# Fitting a nanobody to a Microbacterium SseB domain

How does a binder cover exposed hydrophobic side chains without stranding the charges beside them? That is the problem posed by this SseB protein N-terminal domain-containing protein from an unclassified Microbacterium, where leucines, valines and aromatic rings sit next to acidic residues.

The structures here are models, so every effect on binding is a prediction, not a measurement.

Target: MRSRASGTGVIIPPFLYLPVREGAGTGRYAEMRRIPDGRQALIAFTALDRLADGCGLEQPWIVVQTDALGYLKTEQPFDLVLFDPTFADHLTHEGRLL

Starting nanobody: QVQLVETGGGLVQAGGSLRLSCAASGNTSSIQATGWYRQAPGKQRELVAAIFNSGRTKYADSVQGRFTISRDNAKNAVYLQMNSLTPEDTAVYFCNAVAGRLTGISVSTRYWGQGTQVTVSS

Folding the sequences together gives this model.
Amino acid sequence: MRSRASGTGVIIPPFLYLPVREGAGTGRYAEMRRIPDGRQALIAFTALDRLADGCGLEQPWIVVQTDALGYLKTEQPFDLVLFDPTFADHLTHEGRLL
Amino acid sequence: QVQLVETGGGLVQAGGSLRLSCAASGNTSSIQATGWYRQAPGKQRELVAAIFNSGRTKYADSVQGRFTISRDNAKNAVYLQMNSLTPEDTAVYFCNAVAGRLTGISVSTRYWGQGTQVTVSS
């Protein structure tokens, strides 16, 4: 997985595309990944074509306002945001993140 | 709601060309990407081409260089120009749109057309 952490050199738009997966029942959950240092990262994209590059064309997503990430953090805790990451082929299947 | 209607399918000899059209109506401002999928009998539906609102395009390897996707925003239409057709291109071709609002919380929604048959004879 390659990406940039928030801050240096990244212009953060007012909204973000978040890949999601279905949980128990009808709930949808934002995709999270643990990075090598042990921190939990929220997976986010700054444009839909970048989400398609990283996850695939079949990936379900939601749009959230960037200033609402604090609310999301209370529902699904994370330590940092990875913007526009890429994933190795074995981490995706049929156009979606595994 | 978004409605998609495909036209332009038909019978063509190998080596020939066809142009498919996908007309969108309804809440077309919510569309973020439009594409073409195809399904041959007994096979899974597969991506053929996609075009994003940014203008960027993606193609399946099997059609790269032969097919071109394009968009006419004034007509709310997306086209697939198919050249150098072979019998392996025979399938029902479906238009697909992915929609979502950029205001508030919006979950992606996919819309499909009813499909148009393309048959390539040898």

Numbering runs sequentially along each chain, not by an antibody scheme. Each design is compared with the parent, the best design so far. Changed residues are always the nanobody's, and the residues they touch are the target's.

## Lys58 to Gln, Gly100 to Arg, Leu102 to Ile

In CDR2, Lys58 forms a salt bridge with the target's Asp53 and rests on Leu57. In CDR3, Gly100 grazes Trp61, while Leu102 covers Phe15 and Val63. What does replacing them do?

Prediction: Binding is sharply reduced, with no reliable pose. Losing the salt bridge may contribute.

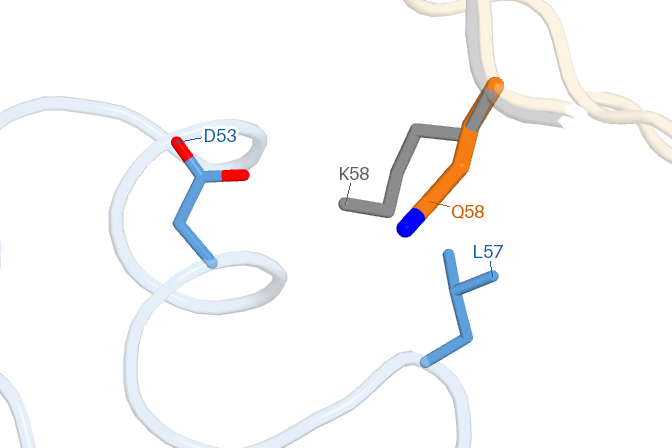
Lys58 to Gln near Asp53 and Leu57, overlaid on the parent's pose, with the old side chain gray, the new orange and target residues blue. In every panel, a dashed line is a polar contact in that particular model; only those that persist from model to model count as bonds in the text.

## Phe52 to Leu, Arg56 to Ile, Ala99 to Ile

Phe52 lies against the target's Leu48, Asp49, Ala52 and Leu57, Arg56 pairs with Asp53, and Ala99 skims Trp61. How do aliphatic replacements fare?

Prediction: They are computed to be highly unfavorable, and no convincing complex forms. Ile56 may be a poor neighbor for the aspartates.

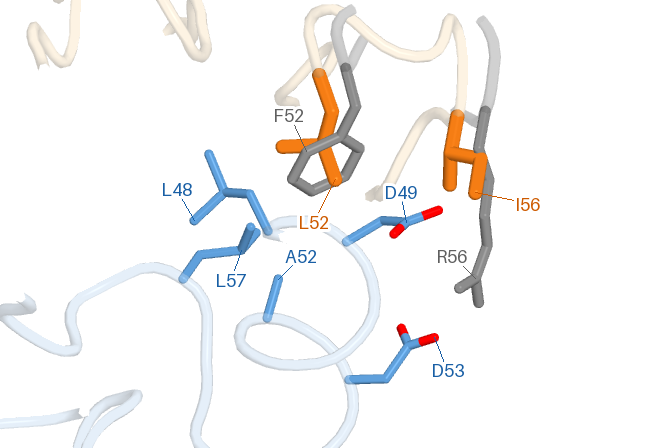
Phe52 to Leu and Arg56 to Ile, near Leu48, Asp49 and Asp53.

## Ser106 to Asp, Val107 to Ile, Ser108 to Arg

This CDR3 stretch pairs with a target strand, Ser106 bonding backbone to backbone with Val63 and Ser108 with Trp61. Val107 touches Arg28 and Ile62. Can it carry larger side chains?

Prediction: Computed binding goes far down, leaving the pose uncertain. Arg108 cannot reproduce serine's hydroxyl bond to the Trp61 backbone, one possible cause.

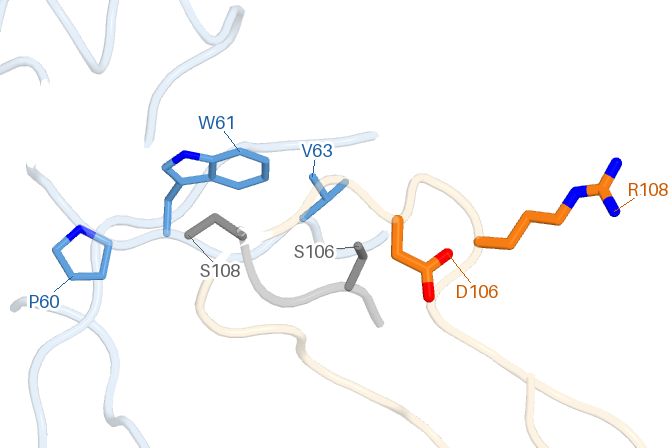
Ser106 to Asp and Ser108 to Arg, beside Trp61 and Val63.

## Lys58 to Tyr, Gly100 to Ala, Gly104 to Arg

Lys58 pairs with the target's Asp53, while the glycines only brush Trp61, Val63 and Gln65. What happens when all three grow?

Prediction: Binding is improved, and this becomes the parent. Tyr58 hydrogen-bonds to Asp53 and the Asp49 backbone while resting on Leu57. Ala100 meets Trp61, and Arg104 bonds backbone to backbone with Gln65 and lies against Ala68 and Tyr71. The nanobody's Ser54 also reaches Asp49. Broader coverage probably helps, though no single change can be credited.

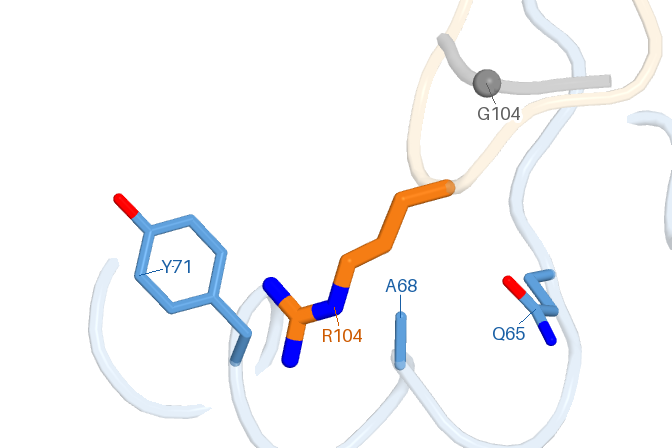
Gly104 to Arg, beside Gln65, Ala68 and Tyr71.

## Arg56 to Thr, Val107 to Glu

Arg56 touches the target's Asp49 and pairs with Asp53, whereas Val107 now hardly reaches Arg28, Trp61 or Ile62. What does a shift toward negative charge do?

Prediction: The design is predicted to bind more tightly and takes over as parent. Thr56 hydrogen-bonds to Asp49, while Glu107 makes little contact. A short hydroxyl side chain may fit here better than a flexible arginine.

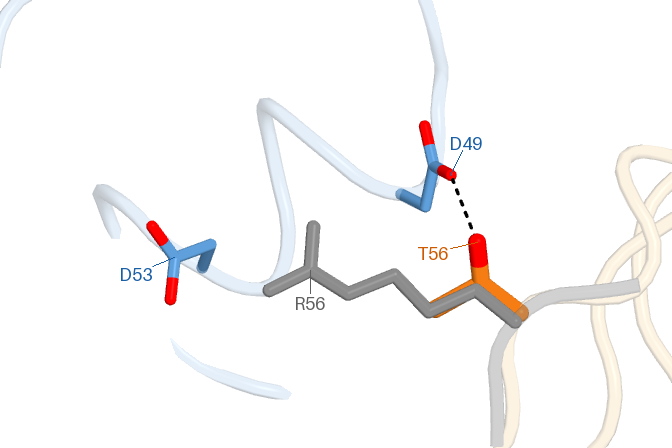
Arg56 to Thr, beside Asp49 and Asp53.

## Thr56 to Leu, Ile105 to Val, Ser106 to Asn

Thr56 bonds to the target's Asp49, Ile105 sits on Val64 and Tyr71, and Ser106 pairs with Val63. How much latitude is there?

Prediction: The changes are predicted to be very damaging, and no dependable pose emerges. Leucine, like isoleucine earlier at 56, offers Asp49 no side-chain hydrogen bond, which may matter.

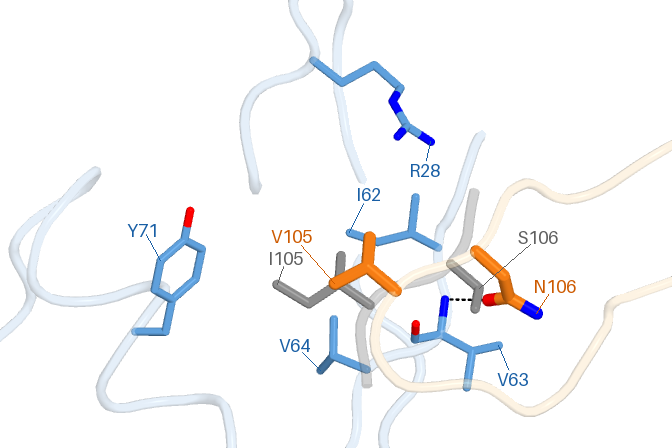
Ile105 to Val and Ser106 to Asn, near Val63, Val64 and Tyr71.

## Phe52 to Asn, Ala99 to Trp, Arg104 to Leu

Phe52 covers the target's Leu48 and Leu57, Ala99 skims Trp61, and Arg104 meets Gln65, Ala68 and Tyr71. What follows from redistributing the hydrophobic groups?

Prediction: Binding is greatly reduced and the nanobody sits differently. Asn52 bonds to Glu75 and the Thr74 backbone, while Trp99 and Leu104 find no lasting partner. Position 52 may need a nonpolar side chain.

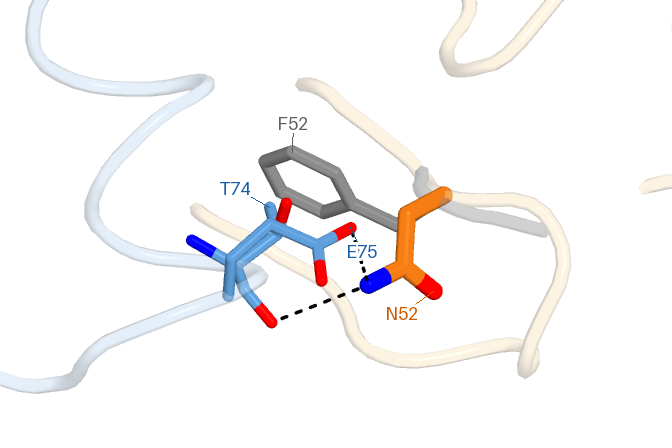
Phe52 to Asn near Thr74 and Glu75, with the parent overlaid on the new pose.

## Ala33 to Ile, Phe52 to Leu, Arg101 to Pro

Ala33 in CDR1 just reaches the target's Leu48, which Phe52 also covers, and Arg101 grazes Val63. What does rearranging the bulk do?

Prediction: Computed binding goes up, giving a new parent. Ile33 and Leu52 share Leu48, and the nanobody's Ala50 and Tyr58 cover Leu57 and Ala52, which the phenylalanine used to touch. Pro101 makes little contact but may stiffen the loop. Leu52 also appeared in a much weaker design, so its context probably matters.

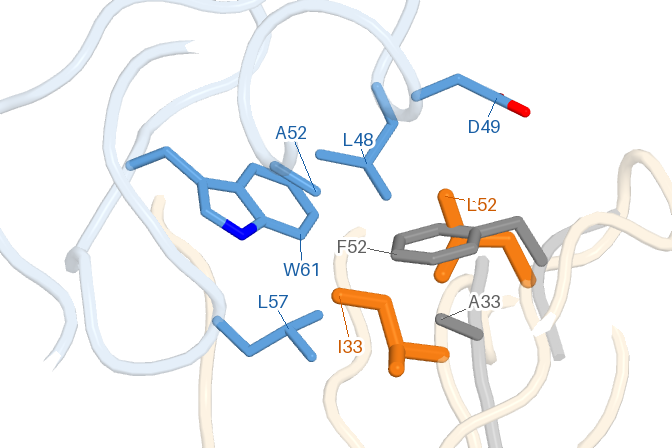
Phe52 to Leu and Ala33 to Ile, around Leu48 and Leu57.

## Leu52 to Gln, Ser54 to Lys, Tyr58 to Ile

Leu52 rests on the target's Leu48, Ser54 bonds to Asp49, and Tyr58 bonds to Asp49 and Asp53. How does CDR2 respond to this new mix?

Prediction: It is computed to be strongly unfavorable, with no trustworthy pose. Removing two hydroxyls and putting an amide by Leu48 plausibly mismatches the helix.

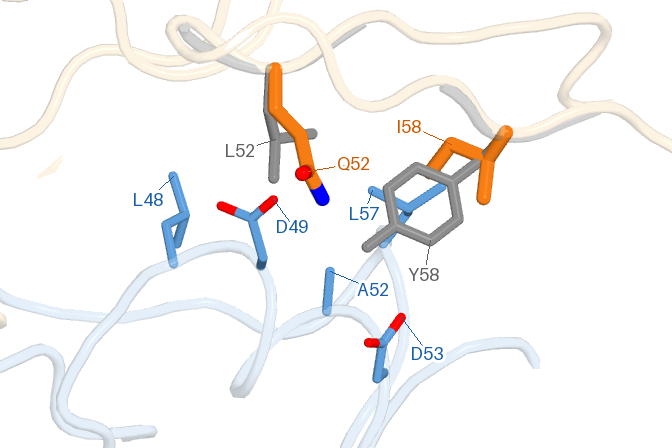
Tyr58 to Ile and Leu52 to Gln near Leu48, Asp49 and Asp53, overlaid on the parent's pose.

## Leu102 to Ile, Arg104 to Gln, Ser106 to Arg

Leu102 covers the target's Phe15 and Val63, while Arg104 and Ser106 make backbone bonds to Gln65 and Val63. Does the loop keep its place?

Prediction: The design is expected to bind far more weakly. Both backbone bonds disappear and Ile102 keeps only Phe15. A new salt bridge from Glu107 to the target's Arg28 apparently cannot offset the loosened strand pairing.

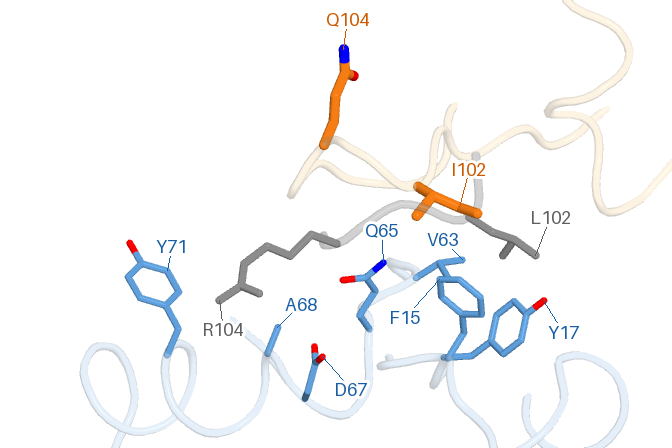
Leu102 to Ile and Arg104 to Gln, near Phe15, Val63 and Gln65.

## Ser54 to Arg, Tyr58 to Lys, Thr103 to Ser

Ser54 and Tyr58 hydrogen-bond to the target's acidic helix, and Thr103 brushes Phe15, Val63 and Gln65. How do positive charges compare with hydroxyls?

Prediction: Computed binding falls steeply and the pose is unresolved. Opposite charge alone seems a poor substitute for well-placed hydrogen bonds.

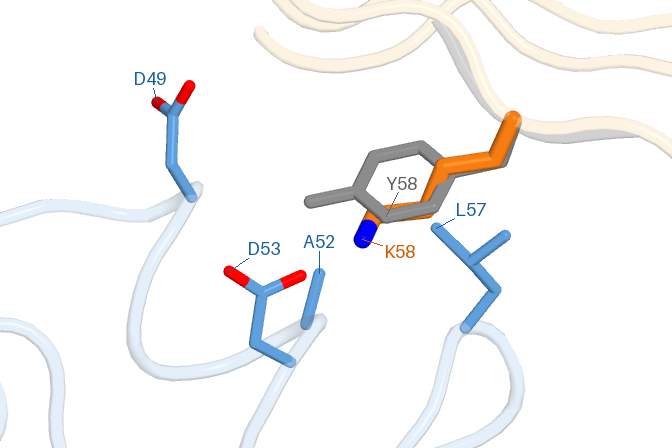
Tyr58 to Lys near Asp49 and Asp53, overlaid on the parent's pose.

## Thr56 to Gly, Ala100 to Gly, Thr103 to Glu

Thr56 bonds to the target's Asp49, Ala100 touches Trp61, and Thr103 is peripheral. What do two glycines and an acid bring?

Prediction: They are predicted to be severely damaging, without a credible pose. The glycines remove contacting side chains and may loosen both loops.

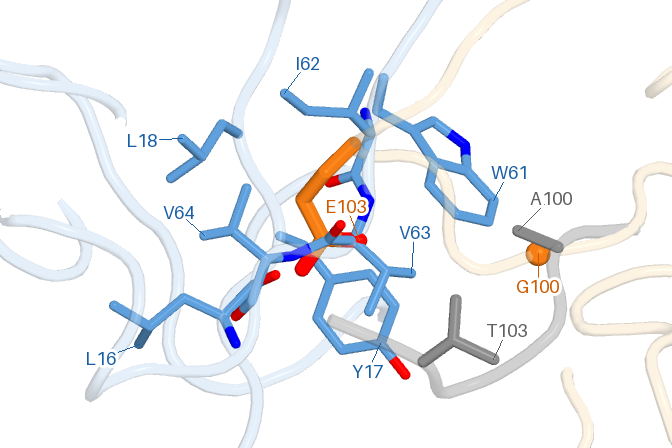
Thr103 to Glu and Ala100 to Gly near Trp61 and Val63, overlaid on the parent's pose.

## Leu102 to Gly, Ser106 to Gln

Leu102 lies on the target's Phe15 and Val63, and Ser106 pairs with the Val63 backbone. What if one shrinks and the other grows?

Prediction: Binding is much reduced. Gln106 keeps the backbone bond, but Gly102 has no stable contact, so the uncovered hydrophobic patch is a likely cost.

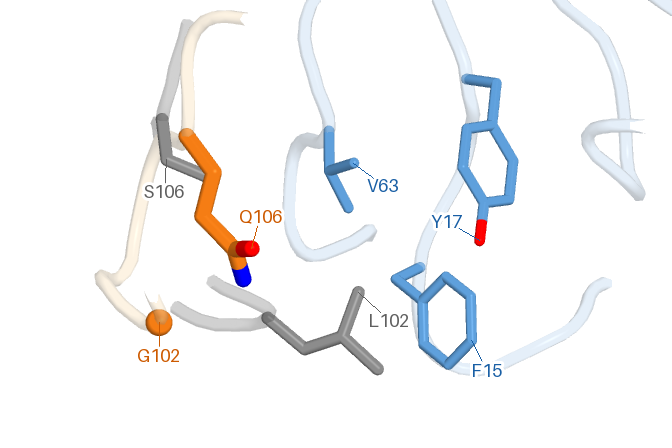
Ser106 to Gln and Leu102 to Gly, near Phe15 and Val63.

## Gln32 to Asp, Leu102 to Phe, Ile105 to Phe

Gln32 touches the target's Leu48 and Trp61, Leu102 meets Phe15 and Val63, and Ile105 meets Val64 and Tyr71. How do an acid and two rings fit?

Prediction: Computed binding drops a long way. Yet these contacts persist, Phe102 adds Tyr17 and Phe105 adds Ala68. The contacts do not explain the loss, though Asp32 may be costly beside hydrophobic residues.

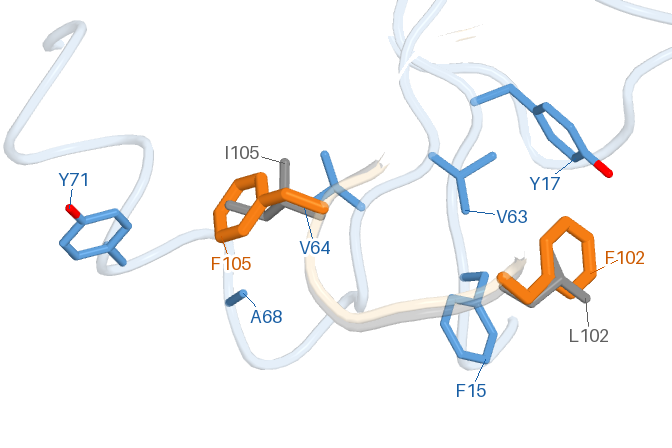
Ile105 to Phe and Leu102 to Phe, near Phe15, Tyr17, Val64 and Tyr71.

## Ser54 to Gly, Ser106 to Lys

Ser54 bonds to the target's Asp49, and Ser106 to the Val63 backbone. How much do these serines matter?

Prediction: Replacing them is computed to be highly unfavorable. Gly54 loses Asp49, while Lys106 keeps the backbone bond. Every replacement at 106 has come with a large predicted loss, suggesting a preference for serine, although none was made alone.

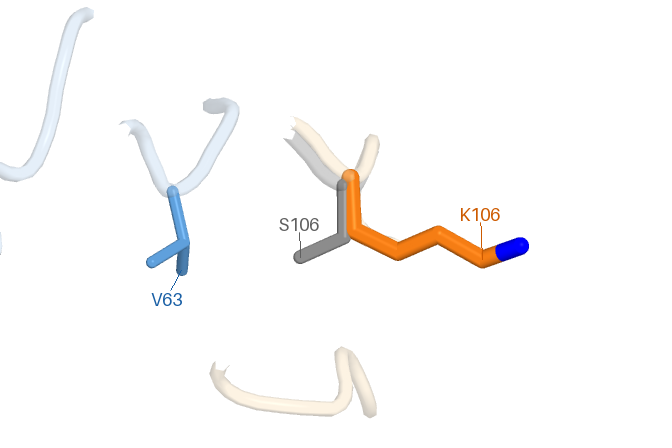
Ser106 to Lys, beside Val63.

## Leu52 to Phe, Tyr58 to Lys, Ile105 to Gly

Leu52 and Tyr58 face the target's acidic helix, and Ile105 covers Val64 and Tyr71. What happens when two starting residues return alongside a glycine?

Prediction: The design is predicted to bind more weakly. Phe52 and Lys58 regain their broad packing and Asp53 salt bridge, and Gly105 bonds to the Val63 backbone. However, Ser54 and Thr56 lose their bonds to Asp49, and position 105 no longer covers its patch. Either could account for the decline.

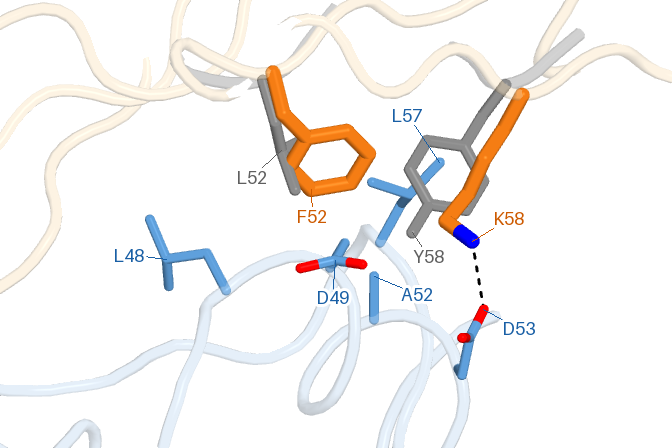
Leu52 to Phe and Tyr58 to Lys, near Asp49, Asp53 and Leu57.

## Leu102 to Ile, Ile105 to Val

Leu102 sits on the target's Phe15 and Val63, and Ile105 on Val64 and Tyr71. Does their exact shape matter?

Prediction: The pair is predicted to be tolerated, with binding about unchanged, so the parent stays. Ile102 keeps both partners and Val105 keeps Val64, though the nanobody's Arg110 loses its salt bridge to Glu58. The earlier losses involving these changes probably owe more to their companions.

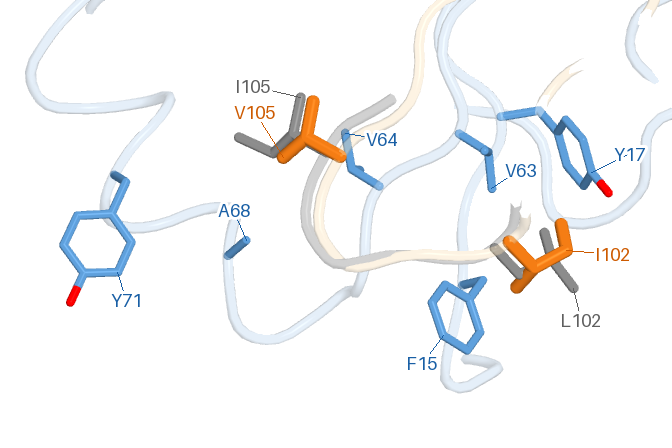
Leu102 to Ile and Ile105 to Val, near Phe15, Val63 and Val64.

## Ser54 to Asn, Pro101 to Thr, Glu107 to Arg

Ser54 bonds to the target's Asp49, Pro101 grazes Val63, and Glu107 rests on Ile62. What do these polar replacements do?

Prediction: Computed binding goes down. Asn54 hardly reaches Asp49, Thr56 also loses its bond there, and Thr101 has no persistent contact. Arg107 sits close to the target's Arg28, where repulsion may add to the cost.

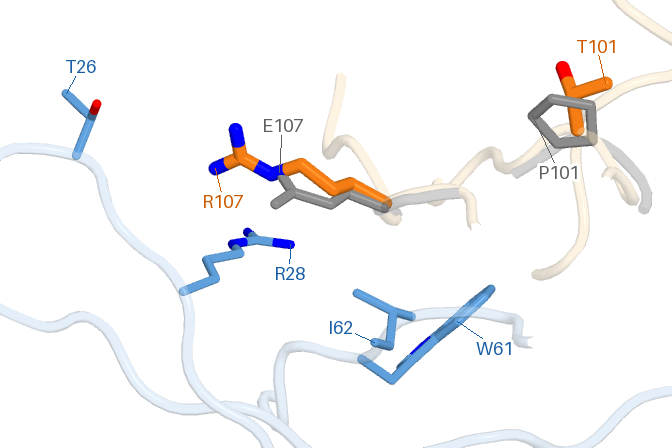
Glu107 to Arg and Pro101 to Thr, near Arg28, Trp61 and Ile62.

## What this target wants

The best design is the parent that introduced Ile33, Leu52 and Pro101, carrying forward Thr56, Tyr58, Ala100, Arg104 and Glu107. Its modeled interface is confident, and it is predicted to bind far more tightly than the start.

Its sequence: QVQLVETGGGLVQAGGSLRLSCAASGNTSSIQITGWYRQAPGKQRELVAAILNSGTTYYADSVQGRFTISRDNAKNAVYLQMNSLTPEDTAVYFCNAVAAPLTRISESTRYWGQGTQVTVSS

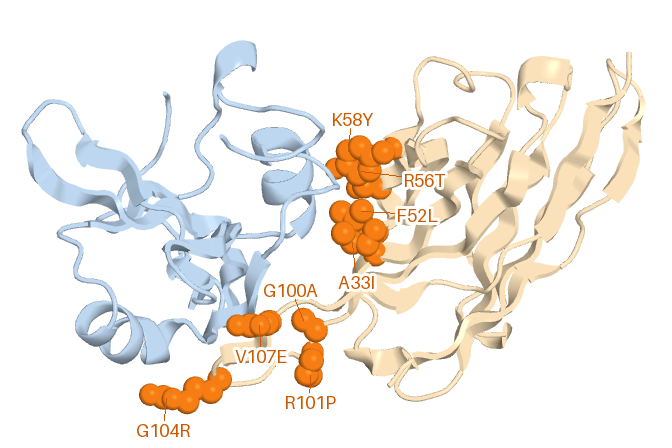
The final complex, with the target pale blue, the nanobody pale orange and the changed side chains as orange spheres.

At the target's Asp49 and Asp53, the predictions favor hydroxyl groups from the nanobody's Ser54, Thr56 and Tyr58. The neighboring Leu48 suits nonpolar side chains at binder positions 33 and 52. Framework Tyr37 and CDR3 Arg110 hold the target's Glu58, although neither was varied.

Along the target strand from Trp61 to Gln65, the predictions favor backbone pairing through the nanobody's Arg104, Ser106 and Ser108, with Ala100 against Trp61. Medium aliphatic side chains suit position 102, over the target's Phe15 and Val63, and position 105, over Val64.

They disfavor trading the CDR2 hydroxyls for positive charges, putting polar groups at 52, cutting contact residues down to glycine, enlarging Ser106 and placing arginine next to the target's Arg28. Because the changes came in groups, these preferences are inferences about combinations more than about single residues.